# Reading a Nanobody Interface on a Dabb Family Protein

The target is a Dabb family protein from Undibacterium, possibly one domain of it. The complexes are modelled, and each change is judged by a structure prediction model's view of the interface; nothing here has been tested in a lab.

Target sequence: MLGHIAAFSHHVLFCLKRPDSSEDRAQLLAALHALAQIEVVRGMHISLPAAPGHDPVVDRNYDLSLLLFFDSIEDEKTYQSHALHQKFIQENAALLGSVRVFDSFSQNSN
Starting nanobody, numbered straight along the chain: QVQLVESGGGLVQAGGSLRLSCAASGSISNAVKLGWYRQAPGKQRELVAAIFLGTYIKYADSVKGRFTLSRDNAKNTVYLQMNSLKPEDTAVYYCNVDLGGDYWGQGTQVTVSS

In silico complex, binder last:
């Protein structure tokens, strides 16, 4: 559906400290789903690397992906300061080995 | 493997300011934690200030309002601006990065005289 496109996206790729731990992965996944309660989040896609990606251009070097859509960069800042987001960091940062973050403005015409 | 080198420490009168810098040998943009700890003689190392996941900044209560943490990812550098310094801020200050594990600098001495 190519209707209204949110103005701002926040995309985080997470690497776990212990990528072979199914328990750690499940904990992080549940914590990511809880972020949907933050009202400024207009869309959420939580995903794993695609299994059939043999193309070397496809970067599969992460454990979980969080892609969030917002109506503005200001709404993303509201998300970052939200108590649930701070709780997420406080409770889950110890599971993480690294993160990569891609923040983008939409270039689609509405 | 990341090497961290602190600079900007020294001797300063109470009420003065110092700016600490920490240069990393590689990219720190992916780090889970970037910040500063300090250790006074006979005391345990304590958190001074850190950025978690690029957005959540925690300061020790004793430095809030006086110290400001910042970073420049293009230069792989973390900064600590220390204002209104007090003798109790005297310590060795250590840069810390958590990127697949903790990395530490060798420390820089800060001495605040009354």
């Amino acid at each position: 559906m190519l209707g209204h496109i949110a103005a701002f996206s926040h995309h985080v790729l997470f690497c776990l400290k212990r990528p072979d731990s199914s328990e750690d992965r499940a904990q992080l996944l549940a914590a990511l789903h809880a972020l949907a309660q933050i009202e400024v989040v207009r869309g959420m896609h939580i995903s794993l690397p695609a299994a059939p990606g043999h193309d070397p251009v496809v970067d599969r070097n992460y454990d979980l992906s969080l892609l969030l859509f917002f109506d503005s960069i200001e709404d993303e800042k509201t998300y970052q300061s939200h108590a649930l987001h701070q709780k997420f960091i406080q409770e889950n940062a110890a599971l993480l080995g690294s993160v990569r973050v891609f923040d983008s403005f939409s270039q689609n015409s509405n | 493997q990341v090497q961290l080198v602190e600079s900007g420490g020294g001797l300063v009168q109470a009420g003065g300011s110092l700016r600490l810098s920490c240069a990393a040998s590689g990219s720190i943009s992916n780090a889970v934690k970037l910040g500063w700890y300090r250790q006074a003689p006979g005391k345990q190392r304590e958190l001074v200030a850190a950025i978690f996941l690029g957005t959540y900044i925690k300061y020790a209560d004793s430095v809030k309002g006086r110290f400001t943490l910042s970073r420049d990812n293009a230069k792989n550098t973390v900064y600590l601006q220390m204002n209104s310094l007090k003798p109790e801020d005297t310590a060795v200050y250590y840069c810390n990065v958590d990127l697949g594990g903790d990395y530490w600098g060798q420390g820089t001495q800060v001495t605040v005289s009354s």

## CDR1 beside V99, CDR2 beside I89

Problem: In the binder's CDR1, N30 packs on the target's strand residue V99 and pairs with it backbone to backbone. The first variant carries the mutation N30D. Is it more likely to bind, or less?

Solution: By the model, this variant is less likely to bind, and the starting design remains the incumbent. D30 has no placement the model is sure of. The backbone pairing does not depend directly on the side chain, so the contacts explain little; perhaps a negative charge suits this spot less well than a neutral amide.

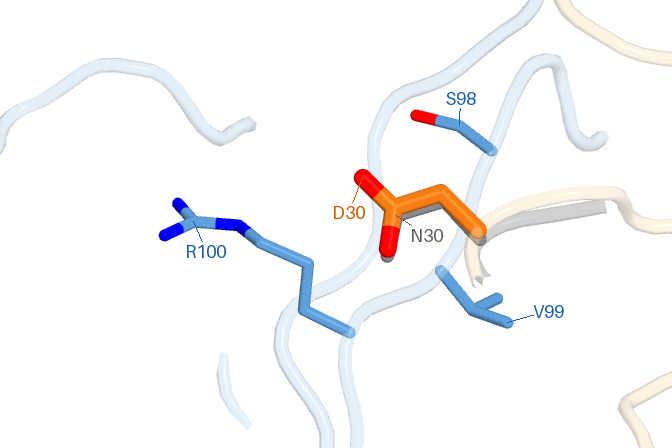
N30D in close-up, with the old side chain in gray, the new one in orange and the target's S98, V99 and R100 in blue. Each close-up shows one of several predicted models, with close polar atoms joined by dashes; the text follows the consensus of the predictions, so the two can differ.

Problem: The next variant is N30L/Y56H. N30 has the V99 contacts just described. Y56, in CDR2, packs on the target's Q86, I89 and Q90 and hydrogen-bonds to Q90. What happens when both change?

Solution: The model again rates binding less likely, and the incumbent stays. Neither new residue is placed with confidence, and the two effects cannot be separated. One possible reason is that leucine swaps a polar side chain for a greasy one at position 30.

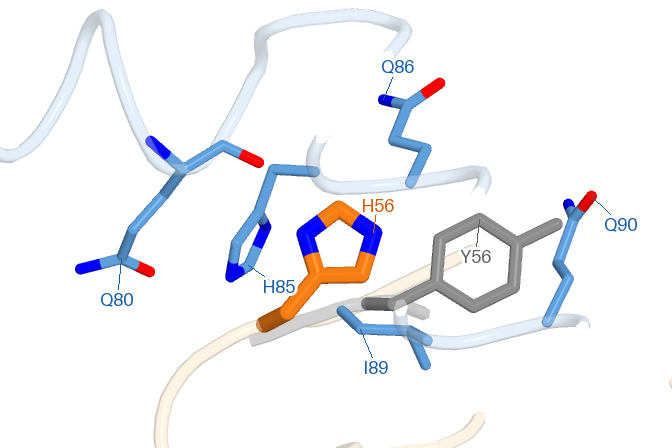
Y56H in close-up, with the target's Q80, H85, Q86, I89 and Q90.

Problem: F52W/G100S pairs a CDR2 mutation with a CDR3 one. F52 packs on the target's helix residue I89, while G100 makes a backbone-to-backbone hydrogen bond with G97. Does the pair help or hurt?

Solution: This variant is more likely to bind, by the model, and becomes the new incumbent, so W52 and S100 are carried forward. The listed contacts are the same as before: W52 packs on I89, and S100 keeps the backbone bond to G97. They do not explain the gain, though tryptophan's larger aromatic surface may suit greasy I89. Neither mutation can take the credit alone.

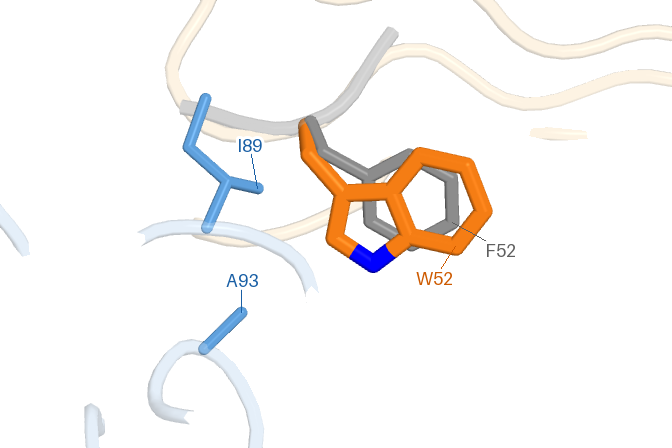
F52W in close-up, with the target's I89 and A93.

Problem: N30V/Y56F returns to two familiar positions. N30 still pairs with and packs on the target's V99; Y56 packs on Q86 and I89 and hydrogen-bonds to Q90. Phenylalanine is tyrosine without its hydroxyl. How does the variant fare?

Solution: Much less likely to bind, says the model, so the incumbent stands. Neither V30 nor F56 settles into a trusted position. Phenylalanine cannot replace a hydrogen bond made through tyrosine's hydroxyl, which may be part of the loss, but N30V changed alongside it.

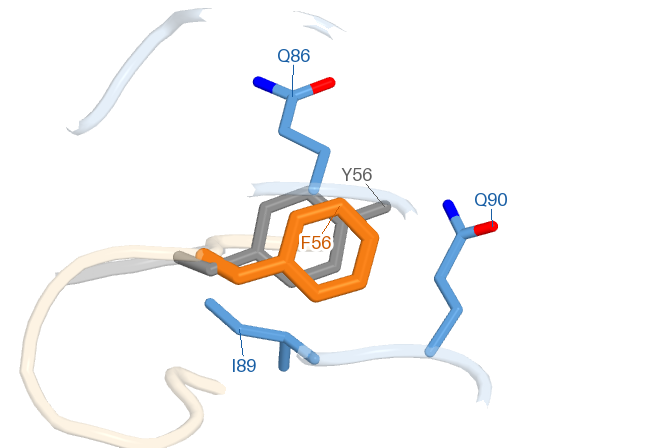
Y56F in close-up, with the target's Q86, I89 and Q90.

## T55 near Q80, V32 near G97, and the K17 side

Problem: T55, in CDR2, packs on the target's helix residue Q80 and hydrogen-bonds to it. The mutation T55I keeps a branched side chain but removes the hydroxyl. Does the variant gain or lose?

Solution: It loses: binding is less likely, by the model, and the incumbent is unchanged. I55 has no dependable placement. The likely reason is that isoleucine's side chain has nothing to offer polar Q80 as a hydrogen-bond partner.

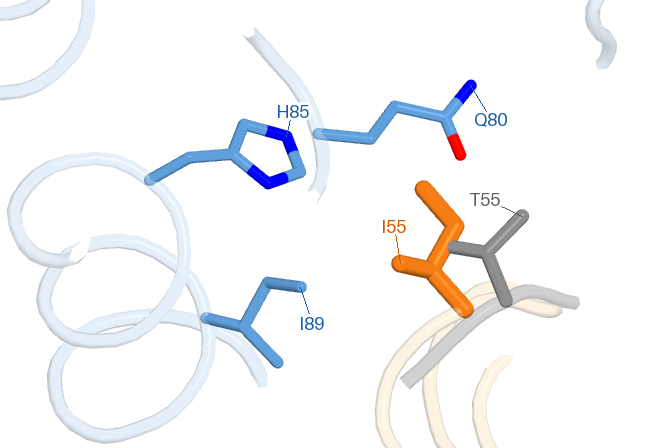
T55I in close-up, with the target's Q80, H85 and I89.

Problem: V32, in CDR1, packs on the target's A93, L96, G97 and S98. V32L lengthens the side chain while keeping it greasy. Is the extra reach useful?

Solution: The model makes this variant much less likely to bind, and V32 stays in the incumbent. L32 is not placed with confidence. Since the greasy character is kept, size is the natural suspect: there may be little room here for a longer side chain.

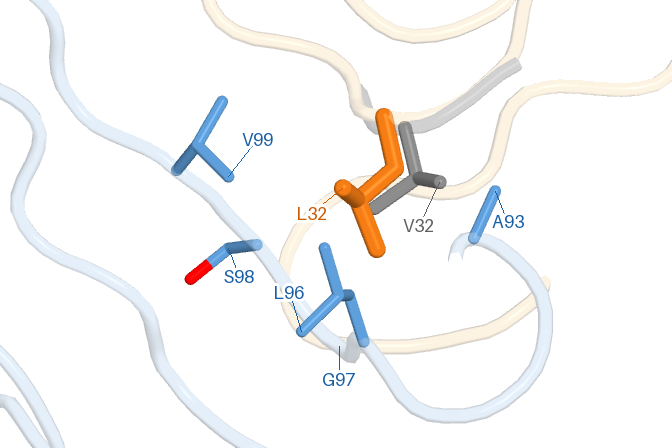
V32L in close-up, with the target's A93, L96, G97, S98 and V99.

Problem: D98T/L99T changes two neighbors in CDR3. D98 forms a salt bridge with the target's K17, and L99 packs on S98. What do two threonines do in their place?

Solution: They leave the variant less likely to bind, by the model, and the incumbent holds. T98 has no lasting contact with the target, and T99 only grazes K17, L96 and G97. Threonine is smaller and less greasy than leucine, which may weaken the packing at 99, but the pair does not show which mutation matters more.

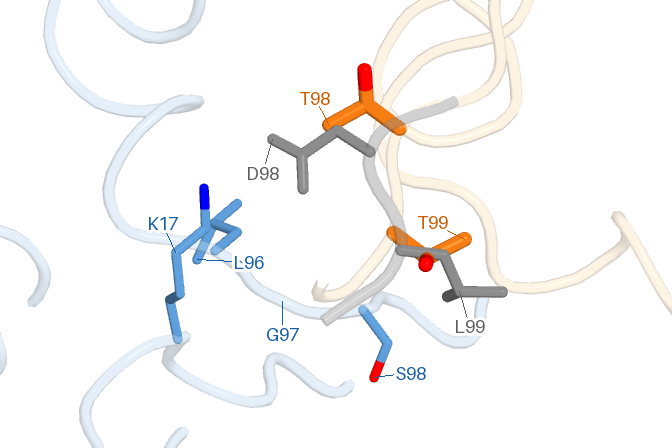
D98T and L99T in close-up, with the target's K17, L96, G97 and S98.

## CDR2 over the helix

Problem: T55 still packs on the target's Q80 and hydrogen-bonds to it. This time the mutation is T55N, which is polar and able to hydrogen-bond. Is polarity enough?

Solution: Not according to the model, which finds the variant less likely to bind; the incumbent keeps T55. N55 holds no steady contact with the target. Asparagine's amide is a different size and shape from threonine's small hydroxyl-bearing side chain, and that may be why it does not substitute.

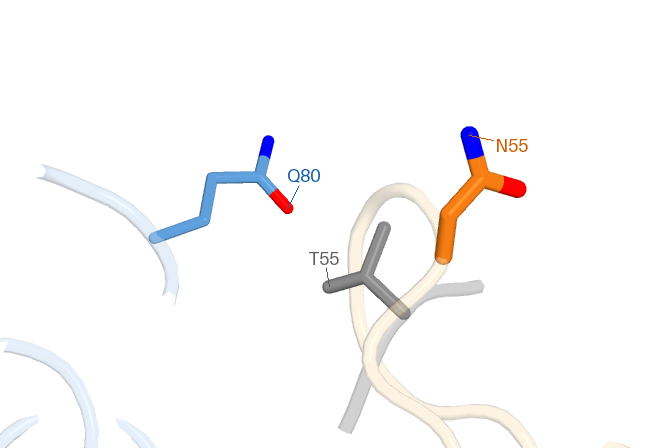
T55N in close-up, with the target's Q80.

Problem: L53, in CDR2, packs on the target's I89 and V99. L53I swaps it for a side chain of the same atoms, branched closer to the backbone. Does so small a change register?

Solution: It does: this variant is less likely to bind, by the model, and L53 remains. I53 still packs on I89 and V99, so the contacts do not account for the drop. The different branching may fit less well, but that is only a guess.

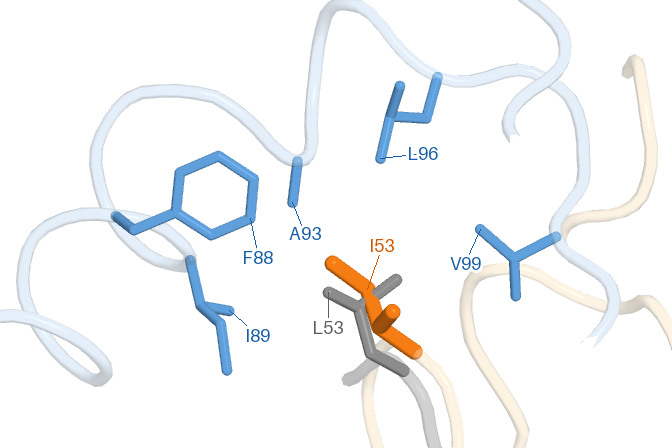
L53I in close-up, with the target's F88, I89, A93, L96 and V99.

Problem: L53I/T55I joins two mutations already seen singly. L53 packs on the target's I89 and V99; T55 packs on and hydrogen-bonds to Q80. How does the combination compare with the incumbent?

Solution: Binding becomes much less likely, in the model's estimate, and the incumbent stays put. Neither isoleucine is placed reliably, although I53 alone kept its packing. Each mutation was unfavorable by itself, so the simplest reading is that their costs add up.

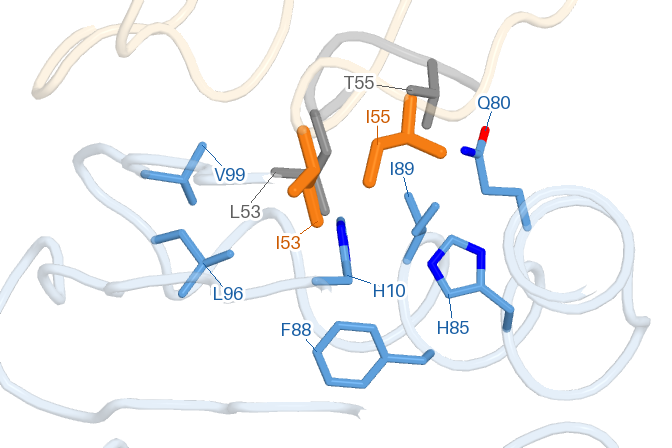
L53I and T55I in close-up, with the target's H10, Q80, H85, F88, I89, L96 and V99.

Problem: Y56 packs on the target's Q86 and I89 and hydrogen-bonds to Q90. Y56T, now on its own, gives up the aromatic ring but keeps a hydroxyl. Which counts for more?

Solution: By the model, the variant with threonine is more likely to bind, and T56 joins the incumbent. It hydrogen-bonds to Q80 and packs on H85 and I89, so the contacts shift along the helix. A small side chain that is both polar and partly greasy plausibly suits this mixed surface.

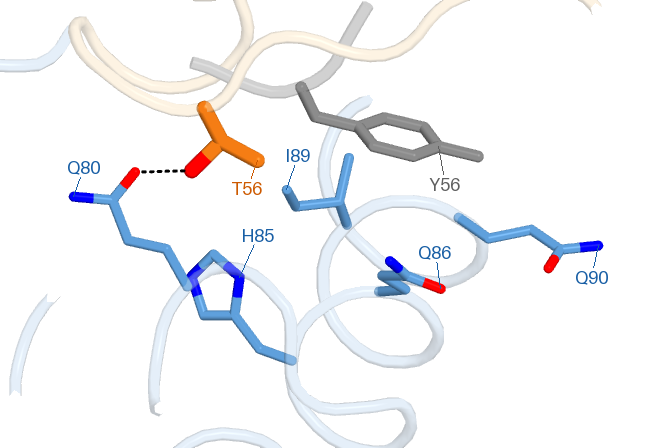
Y56T in close-up, with the target's Q80, H85, Q86, I89 and Q90.

## CDR3 along G97 and S98

Problem: The variant L34V/D98A/S100Y changes one CDR1 residue and two in CDR3. L34 has no steady contact with the target, D98 has its salt bridge with K17, and S100 has its backbone-to-backbone bond with G97. Is the exchange worthwhile?

Solution: The model says so: the variant is more likely to bind and becomes the incumbent, with V34, A98 and Y100. V34 still has no steady target contact, and A98 merely brushes G97, so the salt bridge is gone. T55 also loses its hydrogen bond to Q80. Y100, however, packs on K17, G97 and S98, hydrogen-bonds to S98 and keeps the backbone bond to G97. Its large aromatic side chain may outweigh the losses, though the three mutations were never separated.

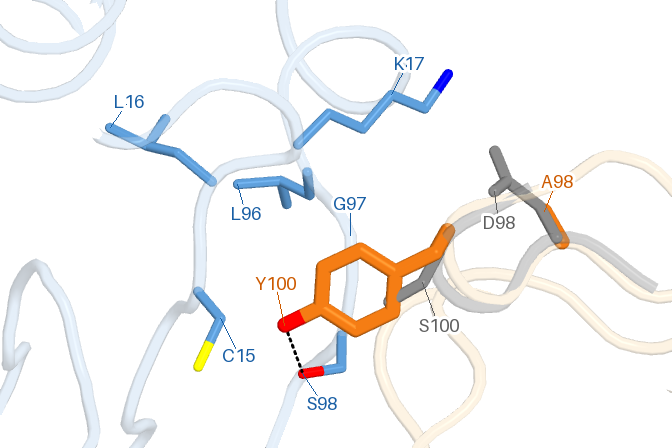
D98A and S100Y in close-up, with the target's C15, L16, K17, L96, G97 and S98.

Problem: T56L/L99Q/Y100L spans CDR2 and CDR3. T56 packs on the target's H85 and I89, L99 packs on S98, and Y100 has the packing and hydrogen bonds just described. What follows?

Solution: Binding is much less likely, by the model, and the incumbent survives intact. None of the three new residues has a clear position. Leucine lacks tyrosine's ring and hydroxyl, a plausible loss at position 100, but the trio hides each mutation's share.

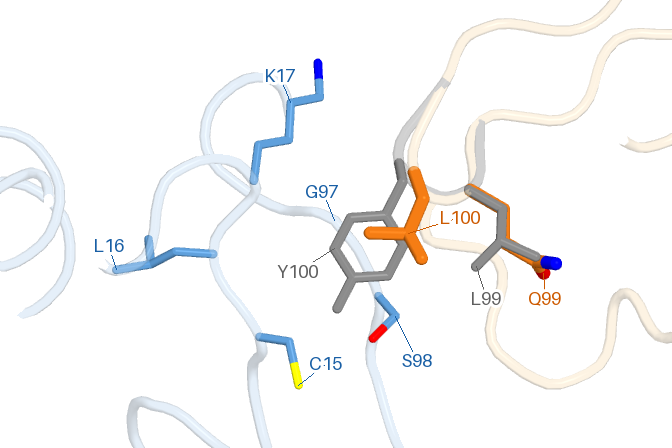
L99Q and Y100L laid onto the incumbent's pose, with the target's C15, L16, K17, G97 and S98.

## CDR1 at the strand

Problem: N30T/A31W alters two adjacent CDR1 residues. N30 pairs backbone to backbone with the target's V99, and small A31 just grazes V99. Does a large aromatic ring find something to hold?

Solution: Apparently not: the model rates this variant much less likely to bind, and the incumbent is kept. Both new residues lack a trusted placement. Tryptophan is far bulkier than alanine and may crowd the strand, although N30T could share the blame.

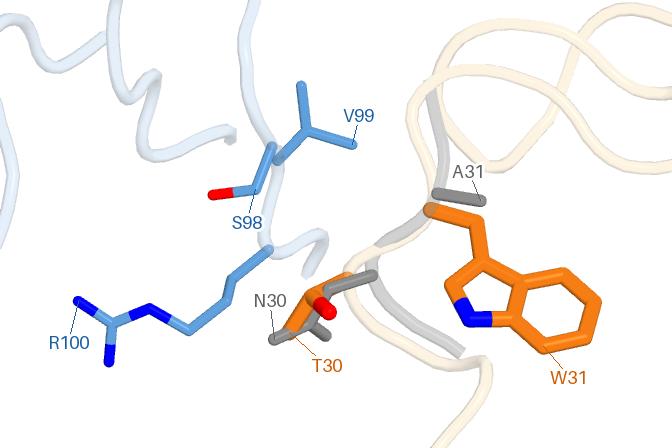
N30T and A31W in close-up, with the target's S98, V99 and R100.

Problem: V32 packs on the target's L96, G97 and S98. V32I adds a single carbon. Is this gentler enlargement tolerated?

Solution: The variant comes out less likely to bind, by the model, so V32 stays. I32 keeps all the old packing and even adds V99, so the contact list does not explain the result. As with V32L, the added size may be the problem.

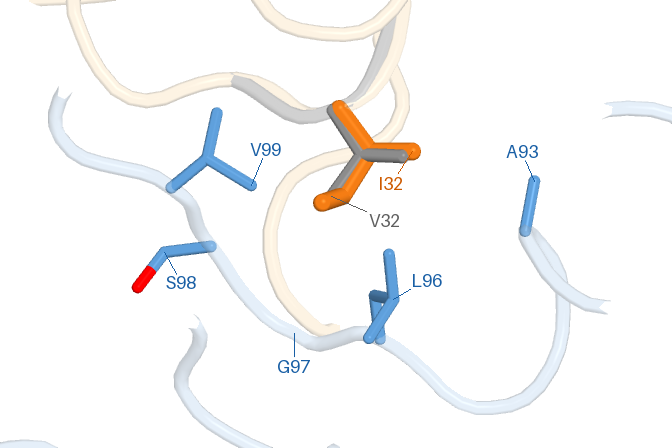
V32I in close-up, with the target's A93, L96, G97, S98 and V99.

## The end of CDR3 and the tip of CDR2

Problem: G101, near the end of CDR3, has no steady contact with the target. G101D gives it a charged side chain. Can a residue away from the interface matter?

Solution: In the model it can: this variant is more likely to bind, and D101 enters the incumbent. D101 itself still has no steady target contact, while T56 regains a hydrogen bond to Q80. The contacts do not say how the two are linked; aspartate may steady the loop, since it is less flexible than glycine.

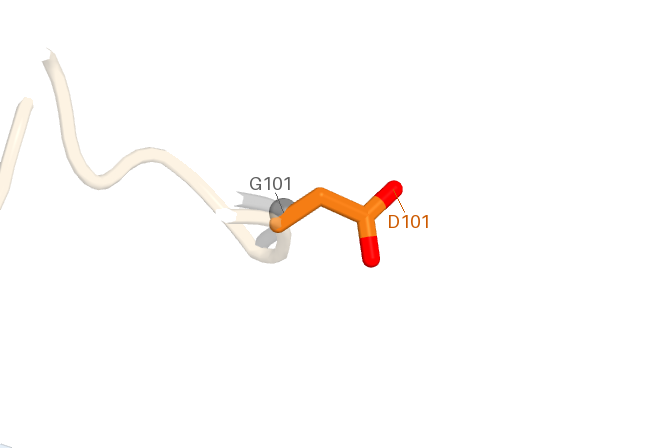
G101D in close-up, where no target residue is close enough to be drawn.

Problem: L53K/G54Q/T56G rewrites much of CDR2. L53 packs on the target's F88 and I89, G54 barely reaches V99, and T56 packs on H85 and I89 and hydrogen-bonds to Q80. What is the effect?

Solution: The model puts this variant down as much less likely to bind, and the incumbent remains. No new residue is confidently placed. Lysine brings a positive charge to a spot where leucine met greasy neighbors, a likely mismatch, but the three mutations cannot be told apart.

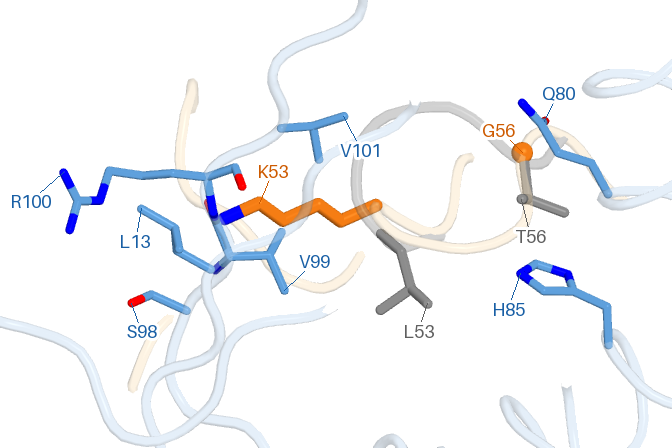
L53K and T56G laid onto the incumbent's pose, with the target's L13, Q80, H85, S98, V99, R100 and V101.

## Loops changed together

Problem: V32I/L99F enlarges one residue in CDR1 and one in CDR3. V32 packs on the target's L96, G97 and S98; L99 packs on S98. Does more greasy surface help?

Solution: This variant is much less likely to bind, by the model, and the incumbent is retained. Neither I32 nor F99 has a reliable position. V32I was already unfavorable in an earlier background, and phenylalanine's bulk may add to the trouble.

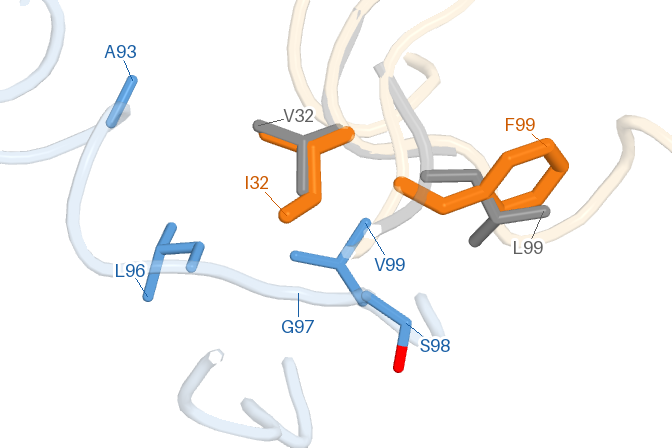
V32I and L99F laid onto the incumbent's pose, with the target's A93, L96, G97, S98 and V99.

Problem: A31Y/T55F/Y100S touches all three loops. A31 skims the target's V99, T55 hydrogen-bonds to Q80, and Y100 packs on K17, G97 and S98 while its backbone bonds to G97. Where does this leave the variant?

Solution: Much less likely to bind, as the model sees it, so the incumbent is unchanged. All three new residues lack a settled position. Phenylalanine cannot supply the hydroxyl that threonine offers Q80, one plausible cause among three mutations made at once.

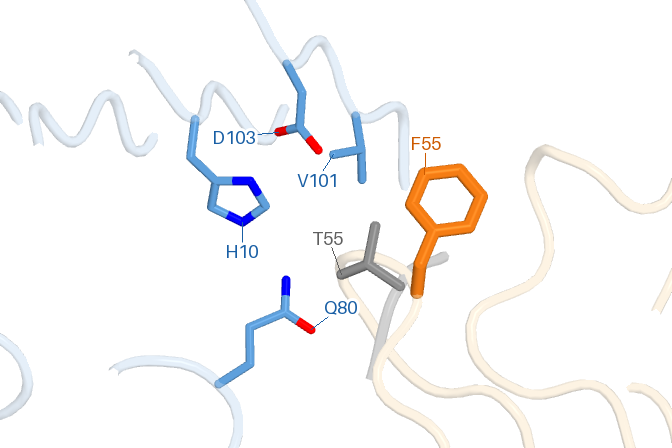
T55F in close-up, with the target's H10, Q80, V101 and D103.

## The design as it stands

The overall best is the incumbent that gained G101D. It differs from the start by L34V, F52W, Y56T, D98A, G100Y and G101D, and the model rates it much more likely to bind than the starting design.

Final sequence: QVQLVESGGGLVQAGGSLRLSCAASGSISNAVKVGWYRQAPGKQRELVAAIWLGTTIKYADSVKGRFTLSRDNAKNTVYLQMNSLKPEDTAVYYCNVALYDDYWGQGTQVTVSS

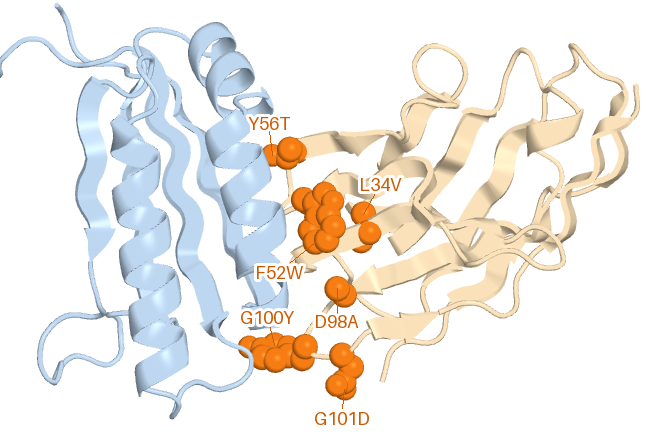
The whole final complex, with the target in pale blue, the binder in pale orange and the side chains that differ from the start as orange spheres.

## What this target wants from a binder

The predictions favor a nanobody that lays compact, well-matched side chains over the target's helix around Q80 to I89 and along its strand from G97 to V99.

In CDR1, they favor keeping N30, whose backbone pairs with V99, and V32, which packs on L96, G97 and S98. Every replacement tried at N30 did worse, though only aspartate was tested alone. At V32, both longer greasy side chains did worse alone. Large aromatics at A31 appeared only in unfavorable combinations, so caution there is reasonable but unproven.

In CDR2, leucine at 53 is favored for packing on the helix, and even isoleucine is a step down. Position 55 wants threonine: isoleucine and asparagine each did worse alone, so neither shape nor polarity suffices by itself. Threonine also suits 56, where it reaches Q80, H85 and I89. Tryptophan at 52 came with a gain, but never alone.

In CDR3, L99 is best left as it is, since polar and bulkier substitutes all came in unfavorable groups. Tyrosine at 100 looks valuable for its contacts with K17, G97 and S98, though its gain was shared. The salt bridge from D98 to K17 appears dispensable once Y100 is present. Aspartate at 101 helped alone without touching the target, a reminder that contacts do not explain everything.

The things to avoid, then, are extra bulk at V32, loss of threonine at 55, and several contact residues changed at once.